Tuning an antibody against a DUF7718 domain

The target is a DUF7718 domain-containing protein from a Chloroflexota bacterium. The site on it takes in a stretch of strand, the neighbouring loops and the face of a helix, with a mix of aromatic, polar and charged side chains.

Target sequence: MTETTYIIDLTPGGENRYRHHHVLEKNKLVEFRLQYEAYLDGKWHAVARYDSFHGFAHRDVMHPDGTETKTVFQNWDYHQVLTFGERDLKQNWVTYRRAYERELNQWKQRRKDKR

The binder is an antibody Fv, and it starts as: VH: QVQLQESGPGLVKPSETLSLTCTVSGGSIDGFNYIWGWIRQPPGKGLEWIGSILGVEITSYNPSLKSRVTISVDTSKNQFSLKMNSMTAADTAVYYCARGGELIERGGGEFSADQFAYWGQGTLVTVSS VL: QSALTQPPSVSGAPGQRVAISCTGSSADSSRWRLVHWYQQLPRTAPKLLIYGNKNRPSGVPDRFSGSQSGTSASLVITGLQPEDEADYFCQSHDSSTNSLVFGTGTKVTVL

Predicted starting complex, target first:
Amino acid sequence: MTETTYIIDLTPGGENRYRHHHVLEKNKLVEFRLQYEAYLDGKWHAVARYDSFHGFAHRDVMHPDGTETKTVFQNWDYHQVLTFGERDLKQNWVTYRRAYERELNQWKQRRKDKR
Amino acid sequence: QVQLQESGPGLVKPSETLSLTCTVSGGSIDGFNYIWGWIRQPPGKGLEWIGSILGVEITSYNPSLKSRVTISVDTSKNQFSLKMNSMTAADTAVYYCARGGELIERGGGEFSADQFAYWGQGTLVTVSS
Amino acid sequence: QSALTQPPSVSGAPGQRVAISCTGSSADSSRWRLVHWYQQLPRTAPKLLIYGNKNRPSGVPDRFSGSQSGTSASLVITGLQPEDEADYFCQSHDSSTNSLVFGTGTKVTVL
């Protein structure tokens, strides 16, 4: 059983990072978790994640209201989804960040208006 | 609106290789938001999944066809293709290309990446001796 | 070997309710987790009707509904209309063979 865990800074300023975790058992991928995290408002936010939690591969897009949008990759094995997800998060994190920021600003404004 | 159109020969000789191309318009094959697939339907019969491509290089194939099928993408032409070797009369069918993949909807629930929301018109391929 | 079995045909008069079953060949409910439904009008390509067991794409009338329990899924058409006469296919992923499988198909006839 071999476990690999690391973080990559996606920008020099250290406000965007890719978190990677996977487990191999006899050279077979049995577990993985990939996550894009954004530093916003003085703290780290999980924005998008690919993982094998619950026994199947899926992507979660997090929203500031605490909900998630989940995509299930039923016809794809863990290695295929890990490869796809790593490329997606490393190449498209700007798109994920912009959408999350837009929602976060709207969520903060709605809470402010209710006071 | 994305549109898909199959092209290729309508007639193939037994044992030869089928090559079909799906041309995508009104959208881009950028490889990260959608799964692209090939499905066939013998005349008067049901639908059979041939294979799909995730991203521009990760493929999954119907186990019964896997040994003779290749799906590939040409992003510069906005096309994806099907190659199927060793054709027989049993392979006579209408061949569809389709787009699956992510449906970006806010509202909860689980989405499957493998539902096909957009289909080409289909092209009949006849395998005759 | 992998199979999603549907009745070959169902029929109903205009305004009536019809139901189409889609049953996996194995009793293992984890094998057939999410089911999608397609409508195929004569000589046309299939059209996505229901995805993820119960969700309707934009433009699909609410008289179409889907559900799933165990190894079986159901498509229900209420208020049956003449234009609903078509073939209907379910589709799911077979986790045991890691493949997409379409159901055997059901012809709906409007009497």
């Amino acid at each position: 059983m071999t476990e690999t865990t690391y973080i990559i800074d996606l920008t020099p300023g250290g406000e965007n990072r890719y978190r990677h975790h996977h487990v191999l058992e006899k050279n077979k991928l049995v577990e993985f978790r990939l996550q894009y995290e954004a530093y916003l408002d003085g703290k780290w936010h999980a924005v998008a994640r690919y993982d094998s939690f619950h026994g199947f591969a899926h992507r979660d897009v997090m929203h500031p209201d605490g909900t998630e949008t989940k995509t299930v990759f039923q016809n794809w094995d863990y290695h295929q989804v890990l490869t796809f997800g790593e490329r997606d998060l490393k190449q498209n994190w700007v798109t994920y960040r912009r959408a999350y920021e837009r929602e976060l600003n709207q969520w903060k404004q709605r809470r402010k208006d209710k006071r | 609106q994305v549109q898909l159109q199959e092209s290729g020969p309508g007639l193939v000789k037994p044992s030869e290789t089928l090559s079909l191309t799906c041309t995508v318009s009104g959208g881009s094959i950028d490889g990260f938001n959608y799964i692209w697939g090939w499905i066939r339907q013998p005349p008067g019969k049901g639908l059979e999944w041939i294979g799909s491509i995730l991203g521009v290089e990760i493929t999954s194939y119907n186990p019964s066809l896997k040994s003779r099928v290749t799906i590939s993408v040409d992003t510069s032409k906005n096309q994806f293709s099907l190659k199927m070797n060793s054709m027989t009369a049993a392979d006579t069918a209408v061949y569809y290309c389709a787009r699956g993949g992510e449906l970006i909807e806010r509202g909860g629930g689980e989405f499957s990446a493998d539902q096909f929301a957009y289909w080409g018109q289909g092209t009949l391929v006849t395998v005759s001796s | 070997q992998s199979a999603l079995t549907q009745p070959p045909s169902v029929s109903g008069a205009p305004g009536q309710r019809v139901a189409i079953s889609c049953t996996g060949s194995s009793a293992d409910s984890s094998r057939w987790r999410l089911v999608h439904w397609y409508q195929q009008l004569p000589r046309t390509a299939p059209k996505l009707l229901i995805y993820g067991n119960k969700n309707r794409p934009s433009g699909v009338p609410d008289r179409f509904s889907g559900s799933q329990s165990g190894t079986s899924a159901s498509l229900v058409i209420t208020g049956l209309q003449p234009e609903d006469e078509a073939d209907y296919f379910c589709q799911s992923h077979d986790s045991s063979t890691n493949s997409l499988v379409f159901g055997t198909g059901t012809k709906v006839t409007v009497l």

Heavy-chain residues carry the prefix H:, light-chain residues carry L:, and target residues have no prefix. Numbering runs sequentially along each chain rather than following an antibody scheme. Each design is built on the best one so far, called the reference, and compared with it. All structures and binding effects here are computed, and only experiments could confirm them.

1. The first design pairs H:G107R with H:D114Q, both in CDR-H3. H:Gly107 has no stable contact with the target, while H:Asp114 hydrogen bonds to Trp76. Applied to this binder, the pair is predicted to be very detrimental to binding. The variant cannot be placed reliably on the target, so there are no new contacts to read. Glutamine is longer than aspartate and uncharged, so it may serve Trp76 less well, but either substitution could be responsible.

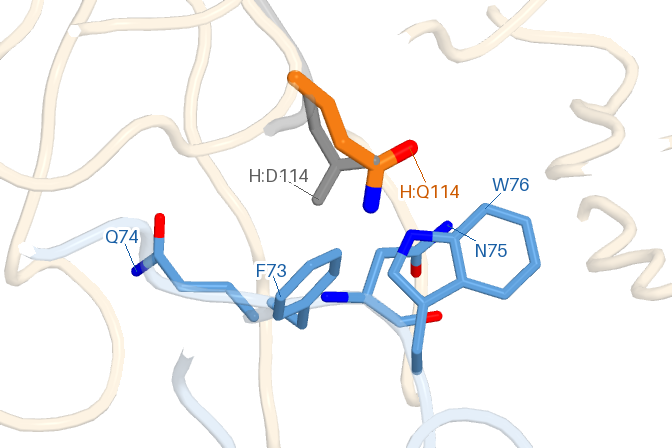
H:D114Q overlaid on the reference pose near Phe73, Asn75 and Trp76, with the old side chain gray, the new one orange and the target's residues blue. Throughout, dashed lines are the polar contacts of just the one model drawn; the description keeps to bonds found in a majority of the models.

2. H:V56E changes a CDR-H2 residue with no lasting target contact, and H:D114L replaces the hydrogen-bond partner of Trp76. Together they likely make the binder much looser than the reference. No dependable pose emerges. A leucine side chain cannot hydrogen bond, which may matter, though the added charge at H:56 could also contribute.

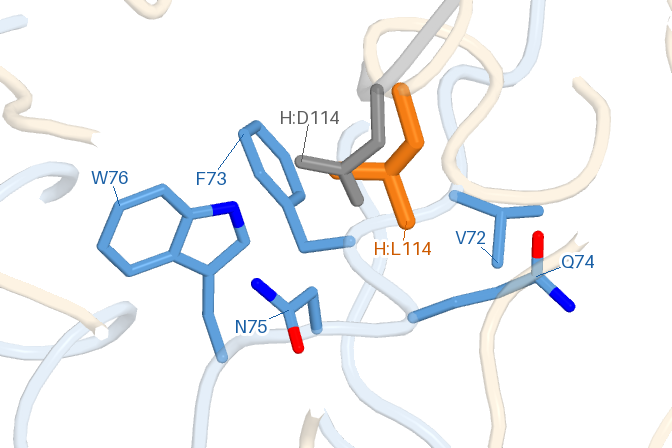
H:D114L overlaid on the reference pose, beside target residues Val72 to Trp76.

3. H:L54T alters a CDR-H2 leucine lying against Phe73, Trp76 and Phe84, and H:E102T alters the CDR-H3 glutamate that forms a salt bridge with Arg59. The model suggests that they leave affinity lower than before. The binding pose becomes uncertain. Threonine offers less hydrophobic surface than leucine and lacks glutamate's charge, so both contacts plausibly suffer.

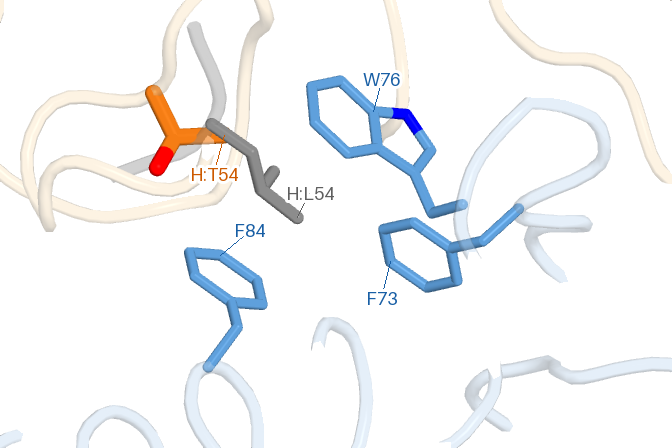
H:L54T overlaid on the reference pose, with Phe73, Trp76 and Phe84.

4. Next, H:D114A comes with L:L100N in CDR-L3. The old aspartate bonds to Trp76, and the old leucine rests on Asn75. So, this variant versus the reference: it is predicted to bind more weakly. Its placement is unresolved. Both substitutions alter residues facing the same target loop, and their effects cannot be separated.

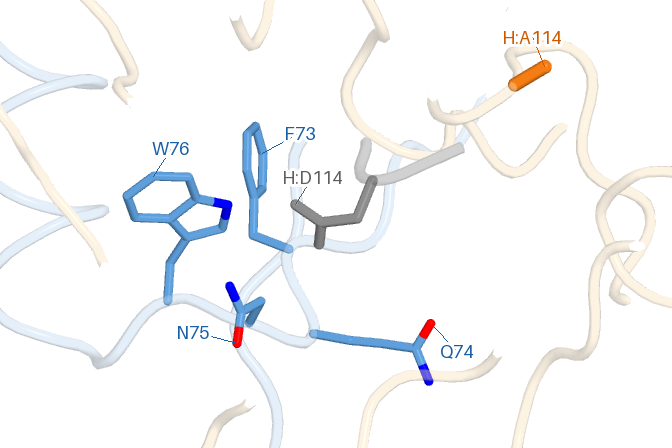
H:D114A overlaid on the reference pose, near Phe73, Gln74, Asn75 and Trp76.

5. H:S52T adds a methyl group to a CDR-H2 serine touching Trp76. H:A113E replaces a CDR-H3 alanine that sits on Phe73 and pairs its backbone with Val72. These substitutions are predicted to be strongly detrimental to binding. No trustworthy complex results. Pressing a carboxylate against a phenyl ring could be costly, and the branched threonine may crowd Trp76.

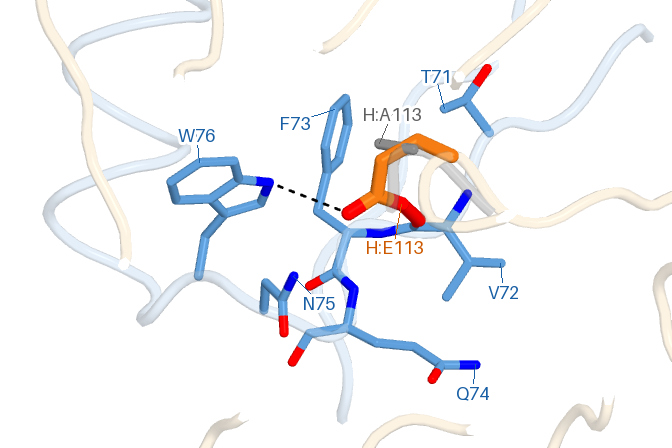
H:A113E with Thr71, Val72, Phe73 and the adjoining target loop.

6. H:L54V and H:E102D each shorten a side chain by one carbon, one facing Phe73, Trp76 and Phe84, the other paired with Arg59. They likely make the binder far looser. The pose is again unreliable. Hydrophobicity and charge are both preserved, which suggests that reach or shape matters at one or both positions.

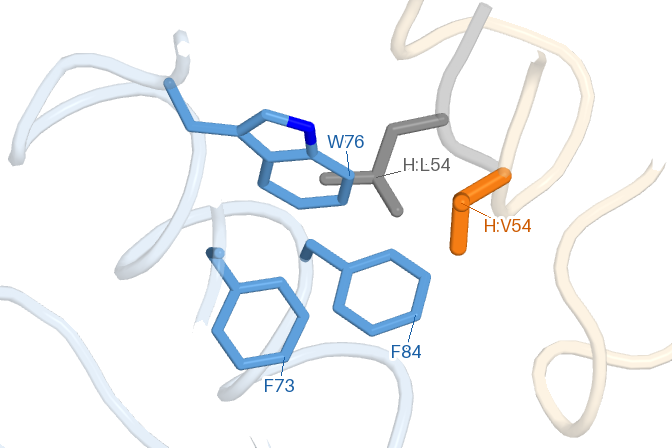
H:L54V beside Phe73, Trp76 and Phe84.

7. H:S112R enlarges a CDR-H3 serine that only grazes Val72, while L:R33A trims a CDR-L1 arginine lying on Phe56. The model suggests that affinity ends up much lower. It finds no convincing placement. The new arginine may be too bulky beside the target strand, or the old one's contact with the ring may be missed.

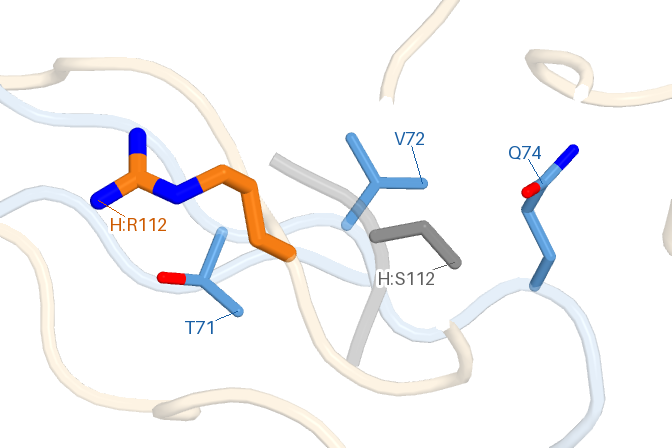
H:S112R overlaid on the reference pose, near Thr71, Val72 and Gln74.

8. H:G31D changes a CDR-H1 glycine that brushes Phe84, and H:L54E changes the leucine in the aromatic cluster. Against the reference, this variant is predicted to bind far more weakly. Its contacts cannot be assigned with confidence. Both substitutions bring negative charge near Phe84, where a nonpolar surface probably has little to offer in return for the water a carboxylate must shed.

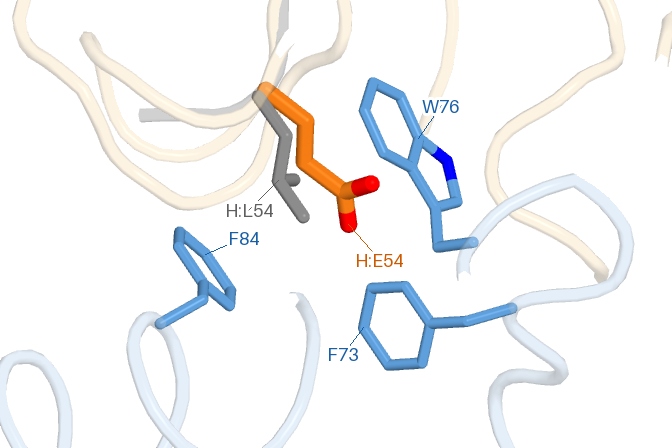
H:L54E overlaid on the reference pose, among Phe73, Trp76 and Phe84.

9. H:R106K swaps a CDR-H3 arginine that stacks on and hydrogen bonds to His63 and forms salt bridges with Asp65 and Glu103. H:D114H swaps the aspartate at Trp76. The combination is predicted to be highly detrimental to binding, and it yields no reliable pose. Lysine keeps the charge but lacks arginine's flat, hydrogen-bonding head. However, every design so far that replaces H:Asp114 has lost ground, so that position may be the cause.

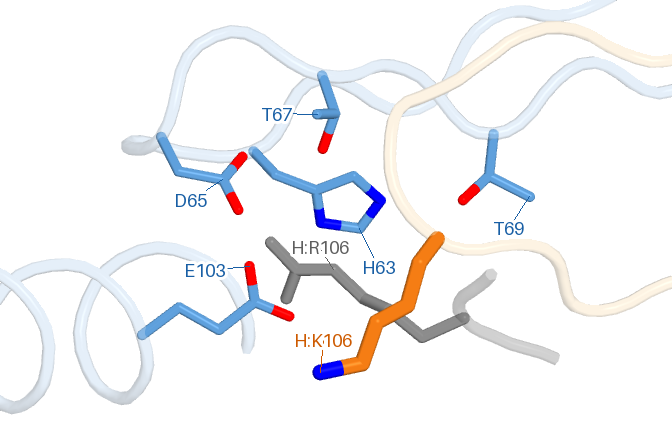
H:R106K overlaid on the reference pose, near His63, Asp65 and Glu103.

10. H:I58F changes a CDR-H2 isoleucine nestled against Trp76, Gln80, Thr83 and Phe84. L:W32G removes a CDR-L1 ring with no consistent target contact. The pair likely makes the binder tighter, and this design becomes the reference. H:Phe58 lies on Trp76, Gln80 and Thr83, and L:Gly32 just reaches Gln74. Elsewhere, H:Gly109 gains a backbone hydrogen bond with Glu68 and L:Asn98 meets Asn75, while some contacts with Asn75, Gln80 and Arg87 disappear. The broad phenyl ring may suit the helix face, or dropping the tryptophan may let the loops settle differently.

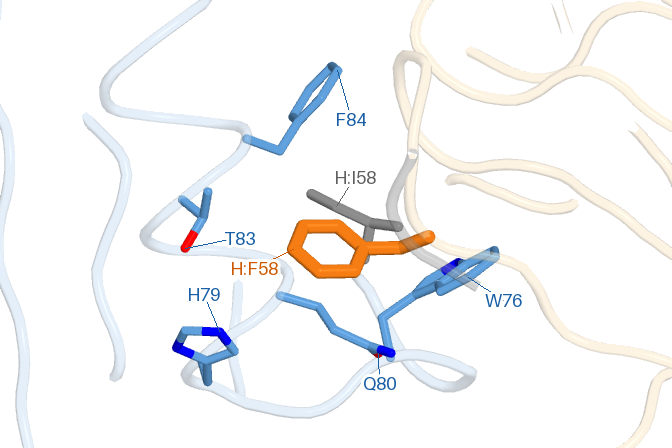
H:I58F with Trp76, His79, Gln80, Thr83 and Phe84.

11. H:G107R is now paired with H:E110T, also in CDR-H3. In the current reference, H:Gly107 makes a backbone hydrogen bond to Thr69, and H:Glu110 lies across Lys70 and Val72. The model suggests that affinity is higher than before, so both substitutions are carried forward. H:Arg107 only skims His63 and Thr69, H:Thr110 keeps the Lys70 contact, and L:Asn98 leaves Asn75. These contacts do not explain the gain, though threonine's preference for strands might help. The result also casts suspicion on H:D114Q in design 1, although the background differs.

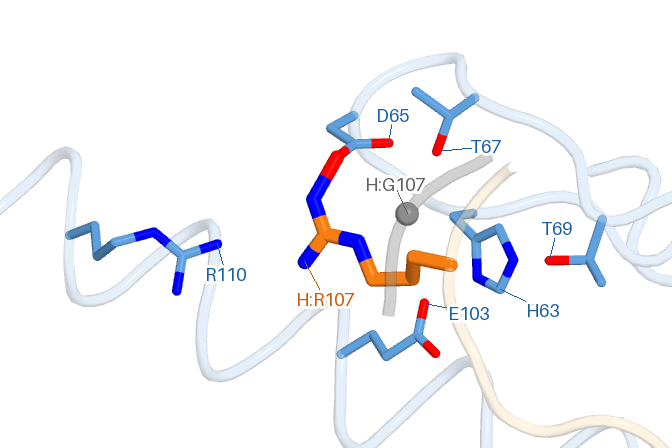
H:G107R with His63, Asp65, Thr69, Glu103 and Arg110.

12. H:L54P replaces the leucine that now contacts Gln80 as well as Phe73, Trp76 and Phe84. H:G109S replaces a CDR-H3 glycine whose backbone pairs with Lys70. Compared with the reference, the variant is expected to bind much more weakly. No credible pose is found. Proline gives up leucine's reach and constrains the loop, and serine may disfavor a backbone shape that glycine adopts easily.

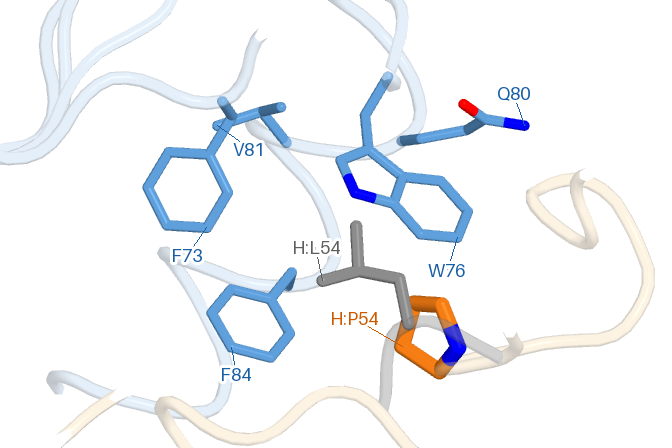
H:L54P overlaid on the reference pose, near Phe73, Trp76, Gln80 and Phe84.

13. H:G108R adds a side chain where CDR-H3 lightly touches Thr67, Glu68 and Thr69, and H:T110I changes the threonine on Lys70. Applied to this binder, they are predicted to be roughly neutral for binding, and the reference stays. H:Arg108 forms a salt bridge with Asp65, hydrogen bonds to Thr67 and leans on His63. H:Ile110 still meets Lys70, and H:Arg106 picks up Ala99. The cost of ordering a flexible, exposed arginine may cancel what its contacts earn.

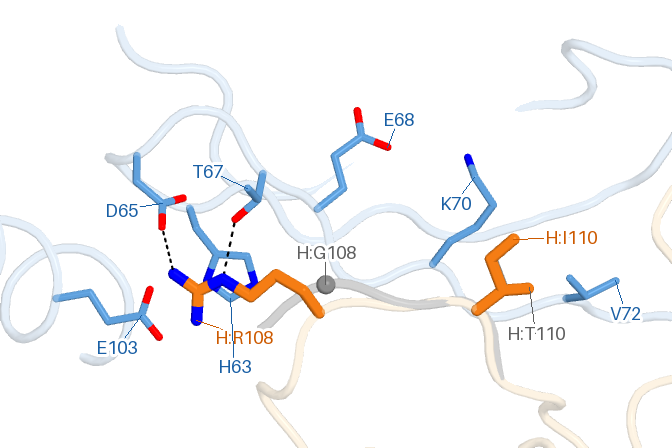
H:G108R and H:T110I with His63, Asp65, Thr67, Lys70 and Val72.

14. H:I35L reshapes a CDR-H1 residue resting on Trp76, and L:S99E charges a CDR-L3 serine at the fringe of Asn75. They likely make the binder looser. Each new residue keeps its predecessor's contact. H:Phe32 gains Thr95 and Tyr96 and H:Phe58 gains Trp76, while H:Leu54 loses Gln80. These shifts offer no clear reason for the decline.

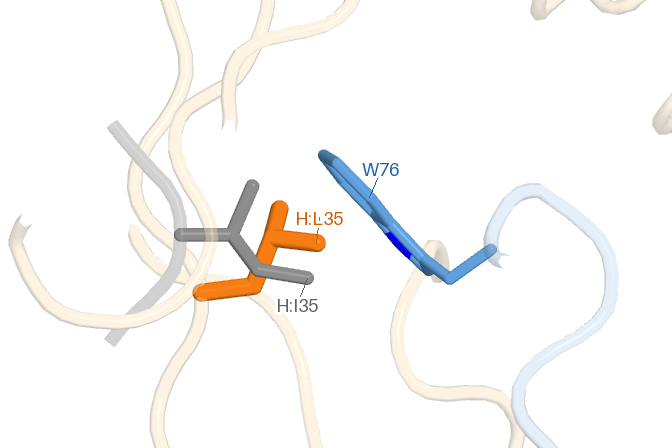
H:I35L beside Trp76.

15. H:R106H changes an arginine that by now only brushes His63 and Thr69. H:A113L enlarges the alanine that touches Phe73 and pairs its backbone with Val72. The model suggests that affinity is much higher than before, and this design becomes the reference. H:His106 makes no persistent contact, while H:Leu113 covers Thr71 and Phe73 but lacks the Val72 backbone bond. H:Phe32 gains contacts with Phe84 and Asp88 and a backbone hydrogen bond to Arg59, as CDR-H2 gives up some packing on Trp76, His79 and Gln80. Leucine plausibly fills nonpolar space that alanine leaves empty and that glutamate suits poorly, though H:R106H may share the credit.

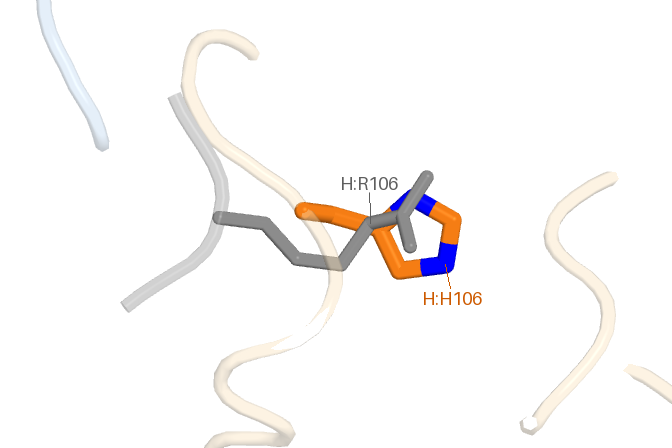
A close-up of H:R106H, with no target residue near enough to draw.

16. H:F32D replaces the CDR-H1 ring lying on Phe84, Arg87, Asp88 and Gln91, whose backbone bonds to Arg59. H:F111L replaces the CDR-H3 ring on Thr69, whose backbone pairs with Lys70 and Val72. Set against the reference, this variant is predicted to bind far more weakly. H:Asp32 has no lasting hold on the target, and H:Leu111 keeps the backbone bonds but loses Thr69. H:Asn33 trades Arg59 for Phe84, Asp88 and Tyr96, and H:Ser60 releases Asn75. The lost aromatic packing is the likely cost, perhaps worsened by an aspartate near Asp88.

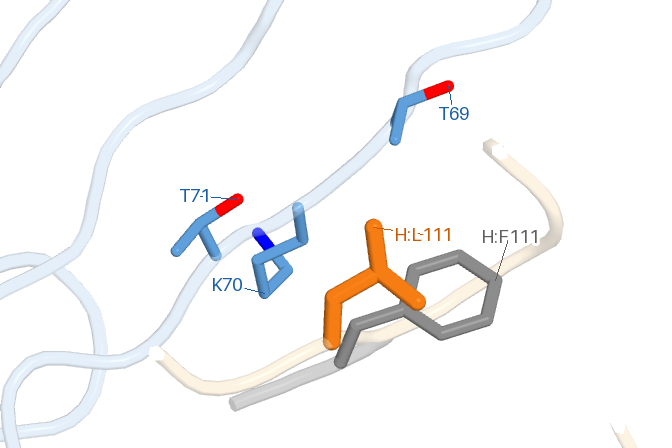
H:F111L with Thr69, Lys70 and Thr71.

17. H:N33D changes a CDR-H1 asparagine that hydrogen bonds to Arg59. H:S60L changes a CDR-H2 serine that hydrogen bonds to Asn75 and touches Trp76. The pair is predicted to be detrimental to binding. H:Asp33 forms a salt bridge with Arg59, and H:Leu60 touches Asn75 but loses the hydrogen bond and the Trp76 contact. L:His93 gains a bond to Asn75, but H:Phe58 loses its backbone bond to Trp76, H:Arg107 leaves His63 and L:Arg31 leaves Phe56. A bulky leucine may disturb the fit around the target loop by more than the salt bridge can repay.

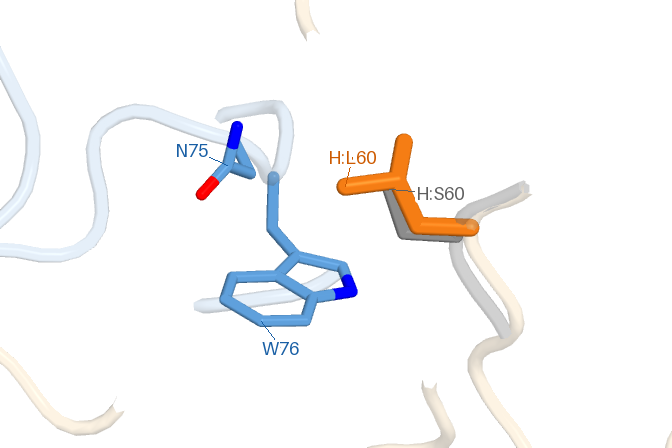
H:S60L beside Asn75 and Trp76.

The best design overall is design 15, which carries H:I58F, H:R106H, H:G107R, H:E110T, H:A113L and L:W32G. It has a confidently modelled interface and is predicted to bind far better than the starting antibody.

Final sequence: VH: QVQLQESGPGLVKPSETLSLTCTVSGGSIDGFNYIWGWIRQPPGKGLEWIGSILGVEFTSYNPSLKSRVTISVDTSKNQFSLKMNSMTAADTAVYYCARGGELIEHRGGTFSLDQFAYWGQGTLVTVSS VL: QSALTQPPSVSGAPGQRVAISCTGSSADSSRGRLVHWYQQLPRTAPKLLIYGNKNRPSGVPDRFSGSQSGTSASLVITGLQPEDEADYFCQSHDSSTNSLVFGTGTKVTVL

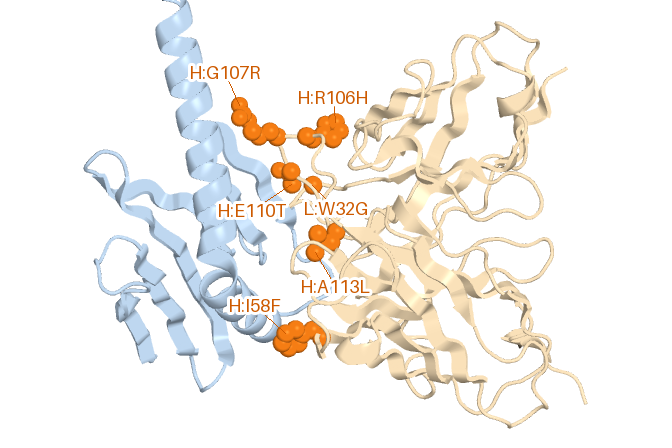
The whole final complex, with the target pale blue, the binder pale orange and the side chains that differ from the start as orange spheres.

What does this target want from a binder? Since substitutions always came in pairs, the role of any single position is an inference. The predictions favor hydrophobic cover for Phe73, Trp76, Phe84 and their surroundings: leucine at H:54 and H:113, isoleucine at H:35, and phenylalanine at H:32 and H:58. They also favor a CDR-H3 that pairs its backbone with the target strand from Glu68 to Val72, with glycine at H:109 and phenylalanine at H:111.

Around that core, the preferred design matches charges and hydrogen bonds. H:Glu102 and H:Asn33 meet Arg59, H:Glu57 meets Arg87, and the small, polar H:Ser60 meets Asn75. H:Arg107 reaches Asp65 and Glu103, although it also sits close to the like-charged Arg110. The light chain lines the edge at Phe56, Gln74 and Asn75.

The predictions argue against acidic residues facing the aromatic patch, shorter side chains at H:54 or H:102, and bulk at H:60. H:Asp114 is also best kept, since every design replacing it fares worse, even though it shows no stable target contact in the final complex. An extra salt bridge is not enough by itself to promise better predicted binding.